# Antibody Fv designs against a ThiS family protein

The target was a ThiS family protein from Planctomycetaceae.

Target sequence: MSTAIRVHIPASLRKLTDGISDVEVDAATVREVVIELDRRFPRIGDRLIEDDRLKQGVAVAVNSRLCATGLATPVPPGAEVQFVPALAGG

Starting Fv, numbered sequentially along each chain: VH: QVQLVQSGGGVVQPRRSLRLSCAASGFTFSDYNMHWVRQAPGKGLEWVAVIEDDGSEKYYADSVKGRFTVSRDNSKNTLYLQMNSLRAEDTSVYYCARDLTPSADAVLKNHGFGTWGQGTLVTVSS VL: QPVLTQPPSASGSPGQRVTISCSGSSSNIGADEVNWYQQLPGTAPKLLIYSEFVRLSGVPDRFSGSKSGTSASLAISGLQSEDEAVYYCAAEDDSLGEVQVFGGGTKLTVL

This is the structural model for those sequences.
């Protein structure tokens, strides 16, 4: 049984991952996901976090559902995580 | 609320002209690229044109180049499509649509169409 | 001759799962993110799923997107009569810049 988190890398960030579109990380929150991504792909955290929050214009989805709680969002075992453009107004 | 309200359609004879309008409200119009998409009766969606947020660049589908002109008036929050030399194959419902994300330096972009106008029927018939 | 290829039709009975495919190339689906649109009869299209997998607000969990290589799919589980619509995939194509190319659309019939 896999408890790893599958992270879908946004197309616009794949220059930082050498074209890799999906990675698995061990994490329990969105913050931990970003930390693990940055460890594996230097500088990707700078594109996602600013001032200890998701950058303006960046939203996160867990299991295809947009999440309002940003970096603090819990990530259940085996979940899929994406970073996507934030929608209108916000 | 974000809204696009269209006007200007109708029945015209071939080789005549028609101008469509699309009025925007509920968002900062000048931050977004705007598009026209059309759909012939019983057919699929066909992208027609895009105009950048400041009006500086415009791009067209090959099927309409030289005949259609997209424009915008950011002071009136209005998008236009001038359709000249109309042909029977231009018969379609025309939709205006807004990019999902603003055109400025966004970290992540998606050029999907998050907001659509209600559609305007243009019929070109002899 | 749409750049993205979809089956022209699909069908299923209430409660079943249906999958709508979308085939593209390395210059579009293979390089960029797929969006899905639903067009109910007589209405404008509406964005259903963006960035391959993410449902817009109000879209039920029974709609899901997936992608493998240069192909994408929209799955609808627990099929309901109100799901009867035409579904379009779309993606940017590197040859066209920052505009989407559409699939030909798939008319879903609920039997």
């Amino acid at each position: 049984m896999s408890t790893a988190i599958r992270v879908h890398i946004p197309a616009s960030l794949r220059k930082l991952t050498d074209g890799i579109s999906d990675v698995e990380v061990d994490a329990a929150t969105v913050r931990e996901v970003v930390i693990e991504l940055d460890r594996r792909f230097p500088r990707i955290g700078d594109r996602l976090i600013e001032d200890d929050r998701l950058k303006q214009g960046v939203a996160v989805a867990v299991n295809s559902r947009l999440c309002a709680t940003g970096l603090a969002t819990p990530v259940p075992p085996g979940a899929e995580v994406q970073f996507v453009p934030a929608l209108a107004g916000g | 609320q974000v809204q696009l309200v269209q006007s200007g359609g109708g029945v015209v004879q071939p080789r005549r002209s028609l101008r469509l309008s699309c009025a925007a409200s509920g968002f900062t119009f000048s931050d977004y690229n705007m598009h026209w998409v059309r759909q012939a009766p019983g057919k699929g969606l066909e992208w027609v044109a895009v105009i950048e947020d400041d009006g500086s660049e415009k791009y067209y589908a090959d099927s309409v180049k030289g005949r259609f002109t997209v424009s915008r008036d950011n002071s009136k929050n209005t998008l236009y499509l001038q359709m000249n030399s109309l042909r029977a194959e231009d018969t379609s419902v025309y939709y205006c649509a807004r990019d999902l994300t603003p055109s400025a330096d966004a970290v992540l972009k998606n050029h999907g169409f998050g907001t659509w106008g209600q559609g305007t029927l243009v019929t070109v018939s002899s | 001759q749409p750049v993205l290829t979809q089956p022209p039709s699909a069908s299923g009975s209430p409660g079943q799962r249906v999958t709508i495919s979308c085939s593209g190339s390395s210059s579009n689906i293979g390089a960029d993110e797929v969006n899905w649109y639903q067009q109910l009869p007589g209405t404008a299209p509406k964005l259903l799923i963006y960035s391959e997998f993410v449902r817009l607000s109000g879209v039920p969990d029974r709609f899901s997107g997936s992608k493998s290589g240069t192909s994408a799919s929209l799955a609808i589980s627990g099929l309901q009569s109100e799901d009867e619509a035409v579904y379009y995939c779309a993606a940017e194509d590197d040859s066209l810049g920052e505009v989407q190319v559409f699939g030909g659309g798939t008319k879903l019939t609920v039997l």

Every structure and binding outcome reported here was predicted by computation, not measured.

## 1. Heavy-chain V107L/L108V

In CDR-H3, Val107 lay against target Arg47, Lys55 and Val58, while Leu108 covered a hydrophobic patch of Pro10, Leu13, Val58, Phe83, Val84 and Pro85. The mutant came out far behind the starting design in the prediction and could not be placed reliably on the target. Both positions stayed aliphatic, so shape probably mattered.

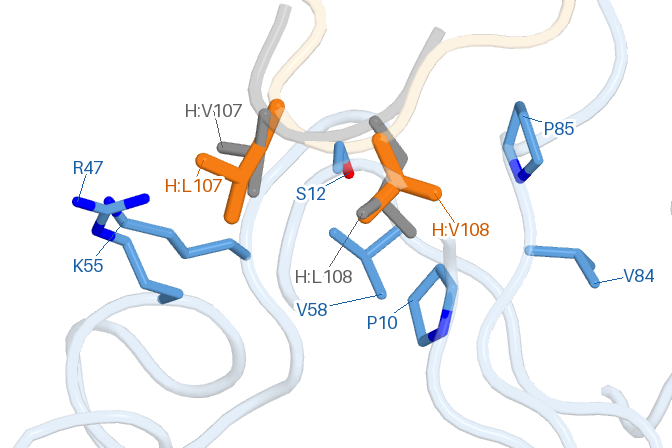
Heavy-chain V107L/L108V near target Pro10, Arg47, Val58 and Pro85, with old side chains gray, new ones orange and target residues blue. Dashes in these pictures mark polar contacts in a single prediction; the text goes by what most predictions agree on, which may be fewer bonds.

## 2. Heavy-chain N110S with light-chain A31G/D32E

Heavy-chain Asn110 grazed target Pro85. In CDR-L1, Ala31 and Asp32 brushed target Ala11, and Ala31 also reached Arg14. The prediction put this mutant far behind. Ser110 packed against Pro85, but Gly31 and Glu32 held no stable contact. Light-chain Glu33 lost its packing and hydrogen bond with Ala11, and Ser51 its packing on target Val84. A loosened CDR-L1 was a plausible cause.

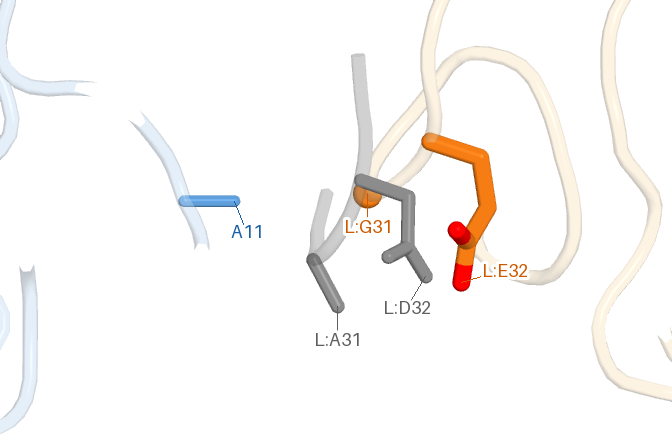
Light-chain A31G/D32E beside target Ala11.

## 3. Heavy-chain V107L/L108V with light-chain F53L

The CDR-H3 pair from mutant 1 was combined with a substitution at CDR-L2 Phe53, which rested on target His8 and Gln82 and made a backbone hydrogen bond to Ser64. This mutant came out behind in the prediction, in a shifted pose. Leu107 only skimmed target Ser12, Val108 missed Leu13 and Phe83, and Leu53 moved onto Ala61, Ser64 and Leu66. Light-chain Glu52 gained a hydrogen bond to Gln82, but Glu33 again lost Ala11. The lost packing probably outweighed the gains.

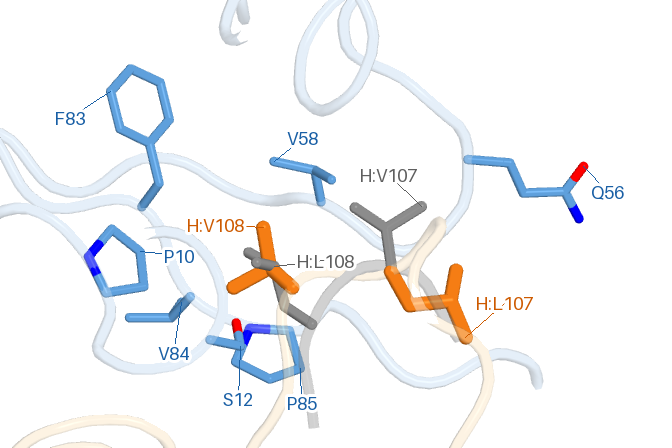
Heavy-chain V107L/L108V near target Pro10, Ser12, Val58 and Pro85.

## 4. Heavy-chain L108Y

Leu108, on the target's hydrophobic patch around Val58 and Phe83, was replaced with tyrosine. In the prediction the mutant fell far behind, and no credible complex emerged. The rigid ring and its polar hydroxyl probably did not fit a site that held a compact aliphatic group.

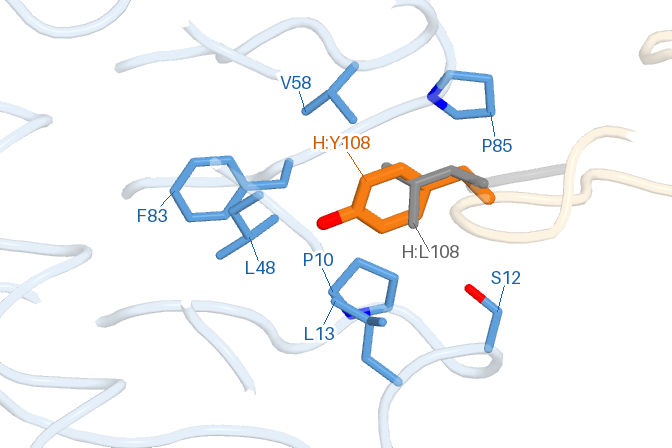
Heavy-chain L108Y among target Pro10, Leu13, Val58 and Phe83.

## 5. Heavy-chain L100Y/T101D

These CDR-H3 residues met the target near its C-terminus, Leu100 at Leu87 and Thr101 at Pro85. The mutant came out far behind, with no dependable predicted pose. A carboxylate against the nonpolar proline ring may have been costly, although this mutant could not separate the two substitutions.

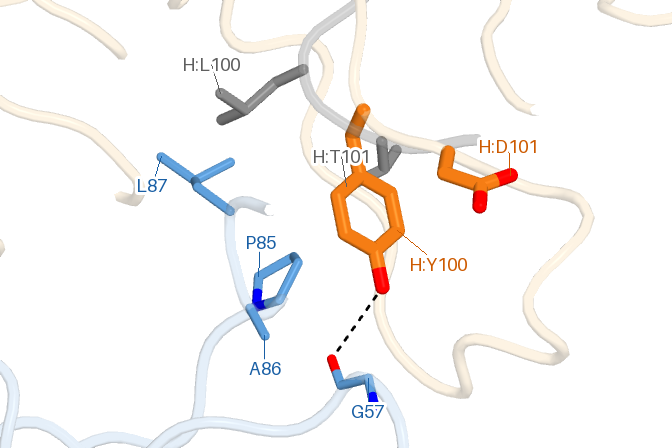
Heavy-chain L100Y/T101D near target Pro85, Ala86 and Leu87.

## 6. Light-chain E52D

Glu52 in CDR-L2 made only glancing contact with target Arg14, and aspartate kept the charge on a shorter side chain. The mutant came out ahead in the prediction and became the best design so far. Asp52 had no lasting target contact, but light-chain Lys67 no longer sat close to Arg14. Relief of that repulsion between positive charges may have explained the gain.

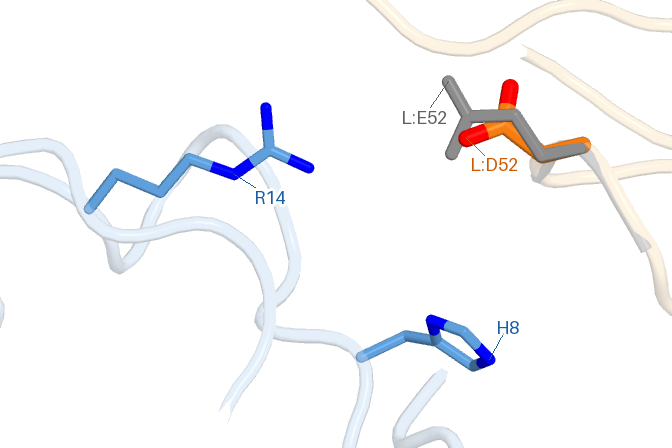
Light-chain E52D with target His8 and Arg14.

## 7. Light-chain V54N

Val54 in CDR-L2 nestled against target Ala61 and Leu66. Its replacement left the mutant far behind the E52D design in the prediction. The Fv adopted a different pose, in which Asn54 had no consistent partner. A polar amide was probably a poor match for these nonpolar side chains.

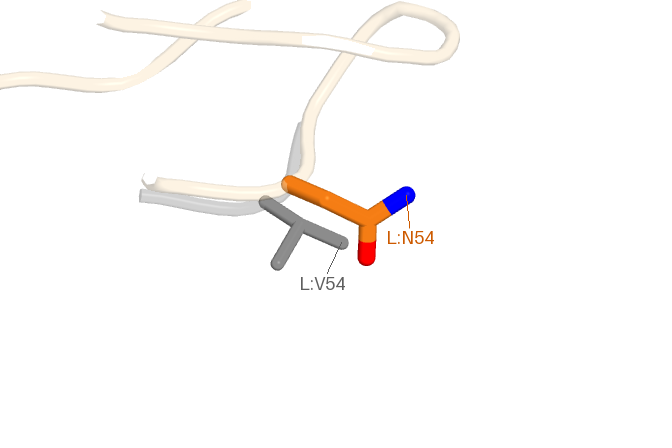
Light-chain V54N, with the earlier binder overlaid on the new pose and no target residue near enough to draw.

## 8. Heavy-chain L108V

Leu108, which spanned the target patch from Leu13 to Phe83 and Pro85, was shortened to valine on its own. The mutant came out about level in the prediction, and the substitution was not kept. Val108 retained target Pro10, Val58, Val84 and Pro85 but lost Leu13 and Phe83. Heavy-chain Asn110 gained packing on Pro85, while Leu100 and Thr101 lost their contacts. This tolerance pointed to V107L as the likelier problem in mutant 1, although the backgrounds differed.

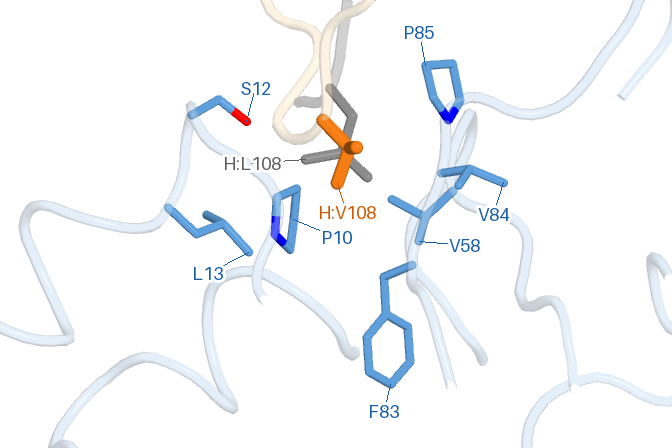
Heavy-chain L108V among target Pro10, Leu13, Val58, Phe83 and Pro85.

## 9. Heavy-chain Y32M/L100Y/L108I

Tyr32 in CDR-H1 brushed target Ala88, Leu100 lay on Leu87, and Leu108 occupied the hydrophobic patch. The prediction placed this mutant ahead, and all three substitutions were carried forward with E52D.

Met32 packed against Ala88. Tyr100 covered target Pro85 and Leu87 and formed a backbone-to-backbone hydrogen bond with Ala88, while heavy-chain Arg98 gained a hydrogen bond to the Gly89 backbone. Ile108 kept the patch except for Leu13. A closer hold on the target's tail probably helped, though no single substitution could be credited. The acceptance of Tyr100 cast suspicion on T101D in mutant 5.

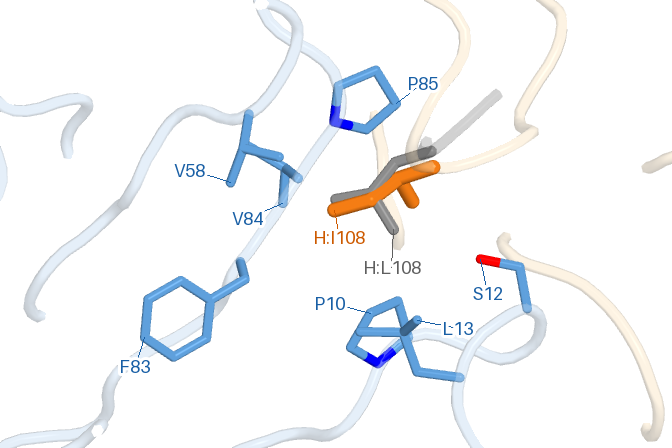
Heavy-chain L108I among target Pro10, Val58, Phe83, Val84 and Pro85.

## 10. Light-chain S51R/V54L

In CDR-L2, Ser51 made a backbone hydrogen bond to target Gln82 and touched Val84, while Val54 contacted Ala61 and Leu66. Enlarging both put the mutant far behind in the prediction, without a trustworthy pose. The added bulk may have kept the loop from lying against the target's strand.

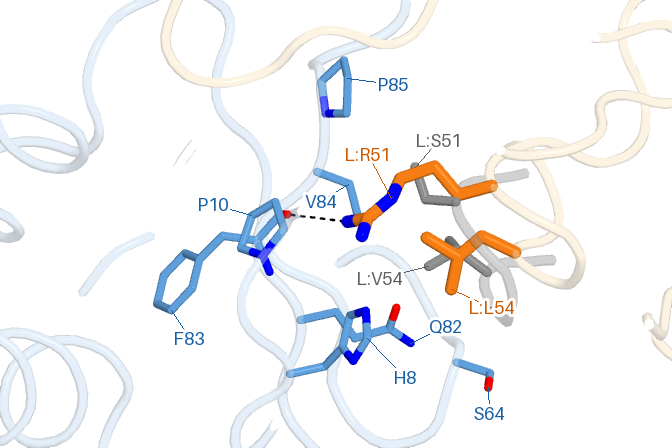
Light-chain S51R/V54L near target Ser64, Gln82 and Val84.

## 11. Heavy-chain R98I with light-chain E33R/Y50G

Heavy-chain Arg98 and light-chain Glu33 hydrogen-bonded to the target backbone at Gly89 and Ala11, respectively. Light-chain Tyr50, a framework residue, covered target Leu66, Val84, Pro85 and Leu87 and bonded to the Pro85 backbone. The mutant came out far behind in the prediction, and its placement was unresolved. Removing the side chain at 50, changing the polar partners and putting a positive charge near target Arg14 could each have contributed.

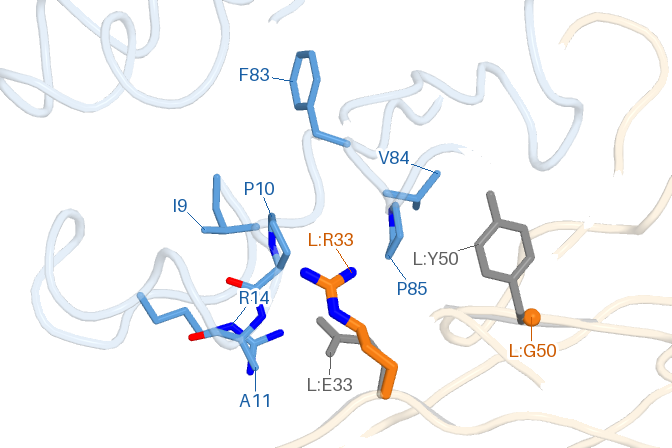
Light-chain E33R/Y50G overlaid on the earlier pose, near target Ala11, Arg14, Val84 and Pro85.

## 12. Heavy-chain G26A/I108R

Gly26 in CDR-H1 scarcely reached target Gly90, whereas Ile108 sat on the patch around Val58 and Phe83. This mutant finished far behind in the prediction. The pose changed, and neither new residue kept a stable contact. The cost of burying a charged arginine in that patch was the likelier cause, although G26A was not tested alone.

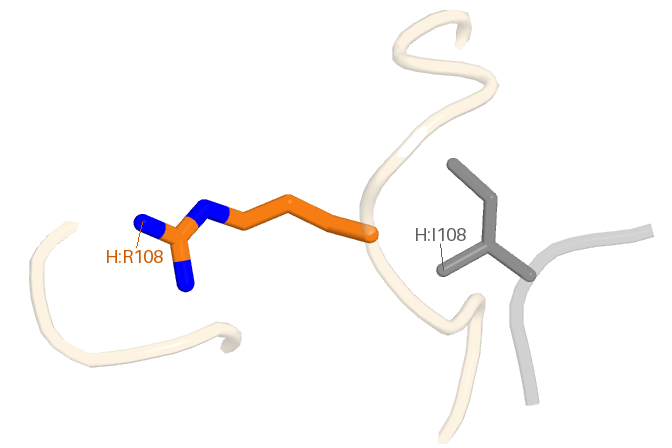
Heavy-chain I108R, with the earlier binder overlaid on the new pose and no target residue near enough to draw.

## 13. Heavy-chain D105H/K109D with light-chain L56F

In CDR-H3, Asp105 hydrogen-bonded to target Gln56 and lay against Gln56 and Gly57, while Lys109 grazed Ser12. Light-chain Leu56 contacted target Leu87. The prediction left the mutant far behind and gave no convincing arrangement of the complex. Altered charges in CDR-H3 or crowding at Leu87 were possible causes that could not be told apart.

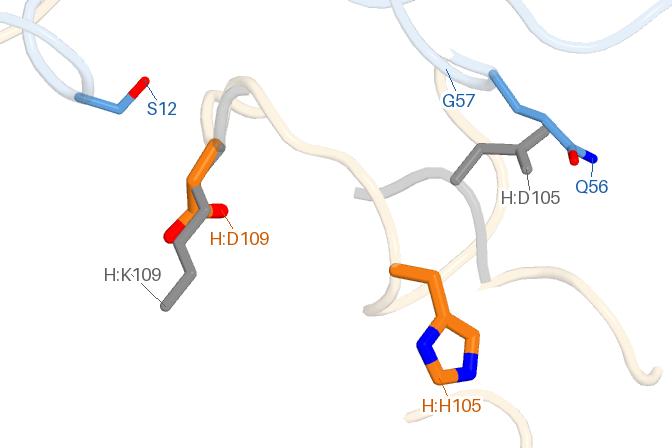
Heavy-chain D105H/K109D near target Ser12, Gln56 and Gly57.

## 14. Light-chain F53L

Phe53, which packed against target His8 and Gln82 and bonded through its backbone to Ser64, was now changed alone. The mutant came out behind in the prediction. Leu53 touched Ser64 and Gln82 but lost both His8 and the hydrogen bond. The flat phenyl ring probably bridged the two target strands better than leucine did.

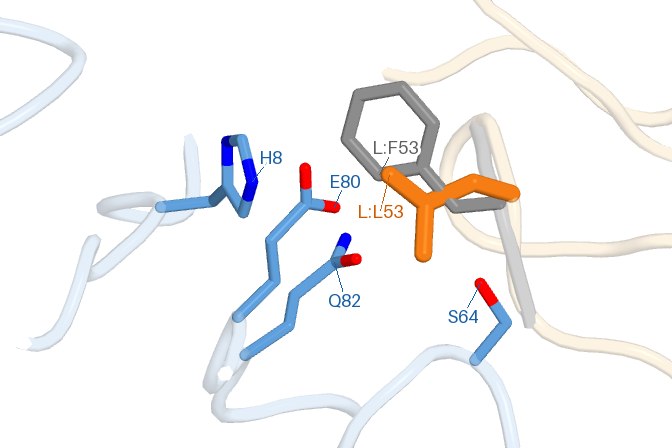
Light-chain F53L among target His8, Ser64, Glu80 and Gln82.

## 15. Light-chain A31L/Y50L

Ala31 lightly touched target Ala11, while Tyr50 spread over Leu66, Val84, Pro85 and Leu87 and bonded to the Pro85 backbone. In the prediction this mutant came out ahead, replacing mutant 9 as the best design so far.

Leu50 kept only Val84, and Leu31 merely brushed Ala11 and Arg14. Heavy-chain Arg98 and Tyr100 lost their hydrogen bonds to target Gly89 and Ala88. However, light-chain Glu33 gained packing on Ala11 and a salt bridge with Arg14, and heavy-chain Ile108 reached Leu13. Better seating against the target's short helix at residues 11–14 may have outweighed the losses, but neither substitution was isolated.

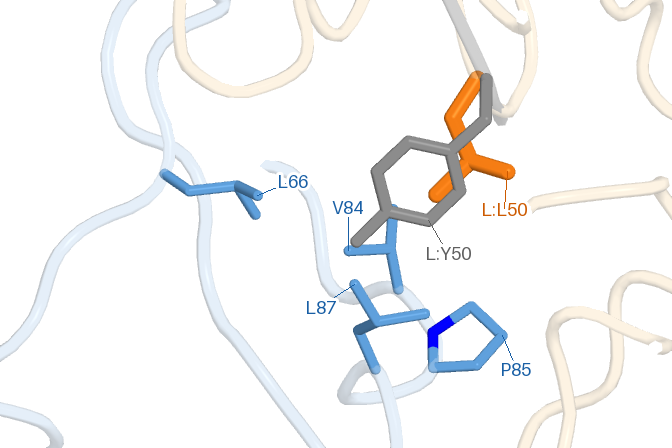
Light-chain Y50L near target Leu66, Val84, Pro85 and Leu87.

## 16. Light-chain L50D/S51E/R55N

Leu50 rested on target Val84, and the Ser51 backbone bonded to Gln82. Arg55 hydrogen-bonded to the target backbone at Asn63 and Ser64 and lay against Arg65 despite their shared charge. The mutant came out far behind in the prediction. It took a different pose, with none of the new residues in sustained contact. Carboxylates beside nonpolar Val84, together with the loss of Arg55, probably dislodged CDR-L2.

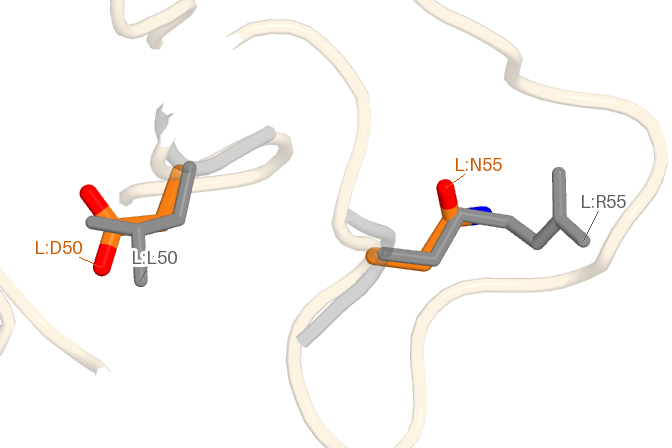
Light-chain L50D/R55N, with the earlier binder overlaid on the new pose and no target residue near enough to draw.

## 17. Heavy-chain P102I with light-chain S51N/F53W

Heavy-chain Pro102 contacted target Ala88. Light-chain Ser51 and Phe53 made backbone hydrogen bonds to target Gln82 and Ser64, respectively, and Phe53 also lay on His8. The prediction put this mutant far behind.

Ile102 added target Leu87, Asn51 formed a further hydrogen bond to Gln82, and Trp53 exchanged His8 for packing on Ser64, Glu80, Val81 and Gln82. New hydrogen bonds appeared elsewhere, while light-chain Arg55 lost its bond to Asn63. These mostly richer contacts did not explain the outcome.

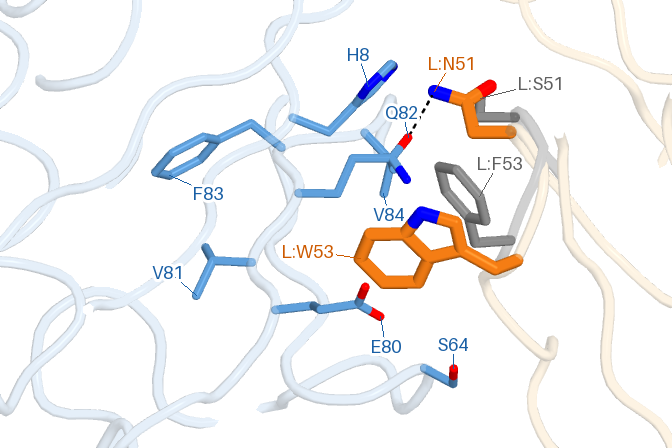
Light-chain S51N/F53W near target His8, Ser64, Glu80 and Gln82.

## Final design and what the predictions favored

Mutant 15 was the best design overall, carrying heavy-chain Y32M/L100Y/L108I and light-chain A31L/Y50L/E52D. It came out far ahead of the starting design in the prediction, with a confidently modelled interface.

Final sequence: VH: QVQLVQSGGGVVQPRRSLRLSCAASGFTFSDMNMHWVRQAPGKGLEWVAVIEDDGSEKYYADSVKGRFTVSRDNSKNTLYLQMNSLRAEDTSVYYCARDYTPSADAVIKNHGFGTWGQGTLVTVSS VL: QPVLTQPPSASGSPGQRVTISCSGSSSNIGLDEVNWYQQLPGTAPKLLILSDFVRLSGVPDRFSGSKSGTSASLAISGLQSEDEAVYYCAAEDDSLGEVQVFGGGTKLTVL

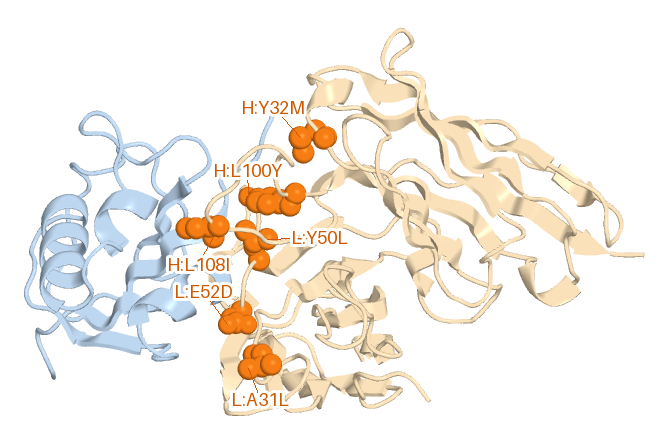
The final complex, with the target pale blue, the binder pale orange and side chains that differ from the start as orange spheres.

The predictions favored a compact aliphatic residue at heavy-chain 108 on the target patch of Pro10, Leu13, Val58 and Phe83 to Pro85. Leucine, isoleucine and valine were all accommodated, with valine preferred next door at 107. Heavy-chain Met32, Tyr100 and Pro102 supplied nonpolar surface along target Pro85 to Ala88, and Arg98 bonded to the backbone there.

On the light chain, the predictions favored a hydrophobic residue at 50 over target Val84, a small serine at 51, the shorter aspartate at 52, phenylalanine at 53 against His8, and valine at 54 against Ala61 and Leu66. Backbone hydrogen bonds from Ser51, Phe53 and Arg55 held CDR-L2 to target Gln82 and Ser64. Acidic Glu33 and Asp61 paired with target Arg14 and Arg65, respectively.

The clearest substitutions to avoid were tyrosine at heavy-chain 108, leucine at light-chain 53 and asparagine at light-chain 54, each of which lost ground alone. Combined substitutions also argued, less directly, against charges on the target's nonpolar surface and extra bulk in CDR-L2. Added contacts did not by themselves mean better predicted binding.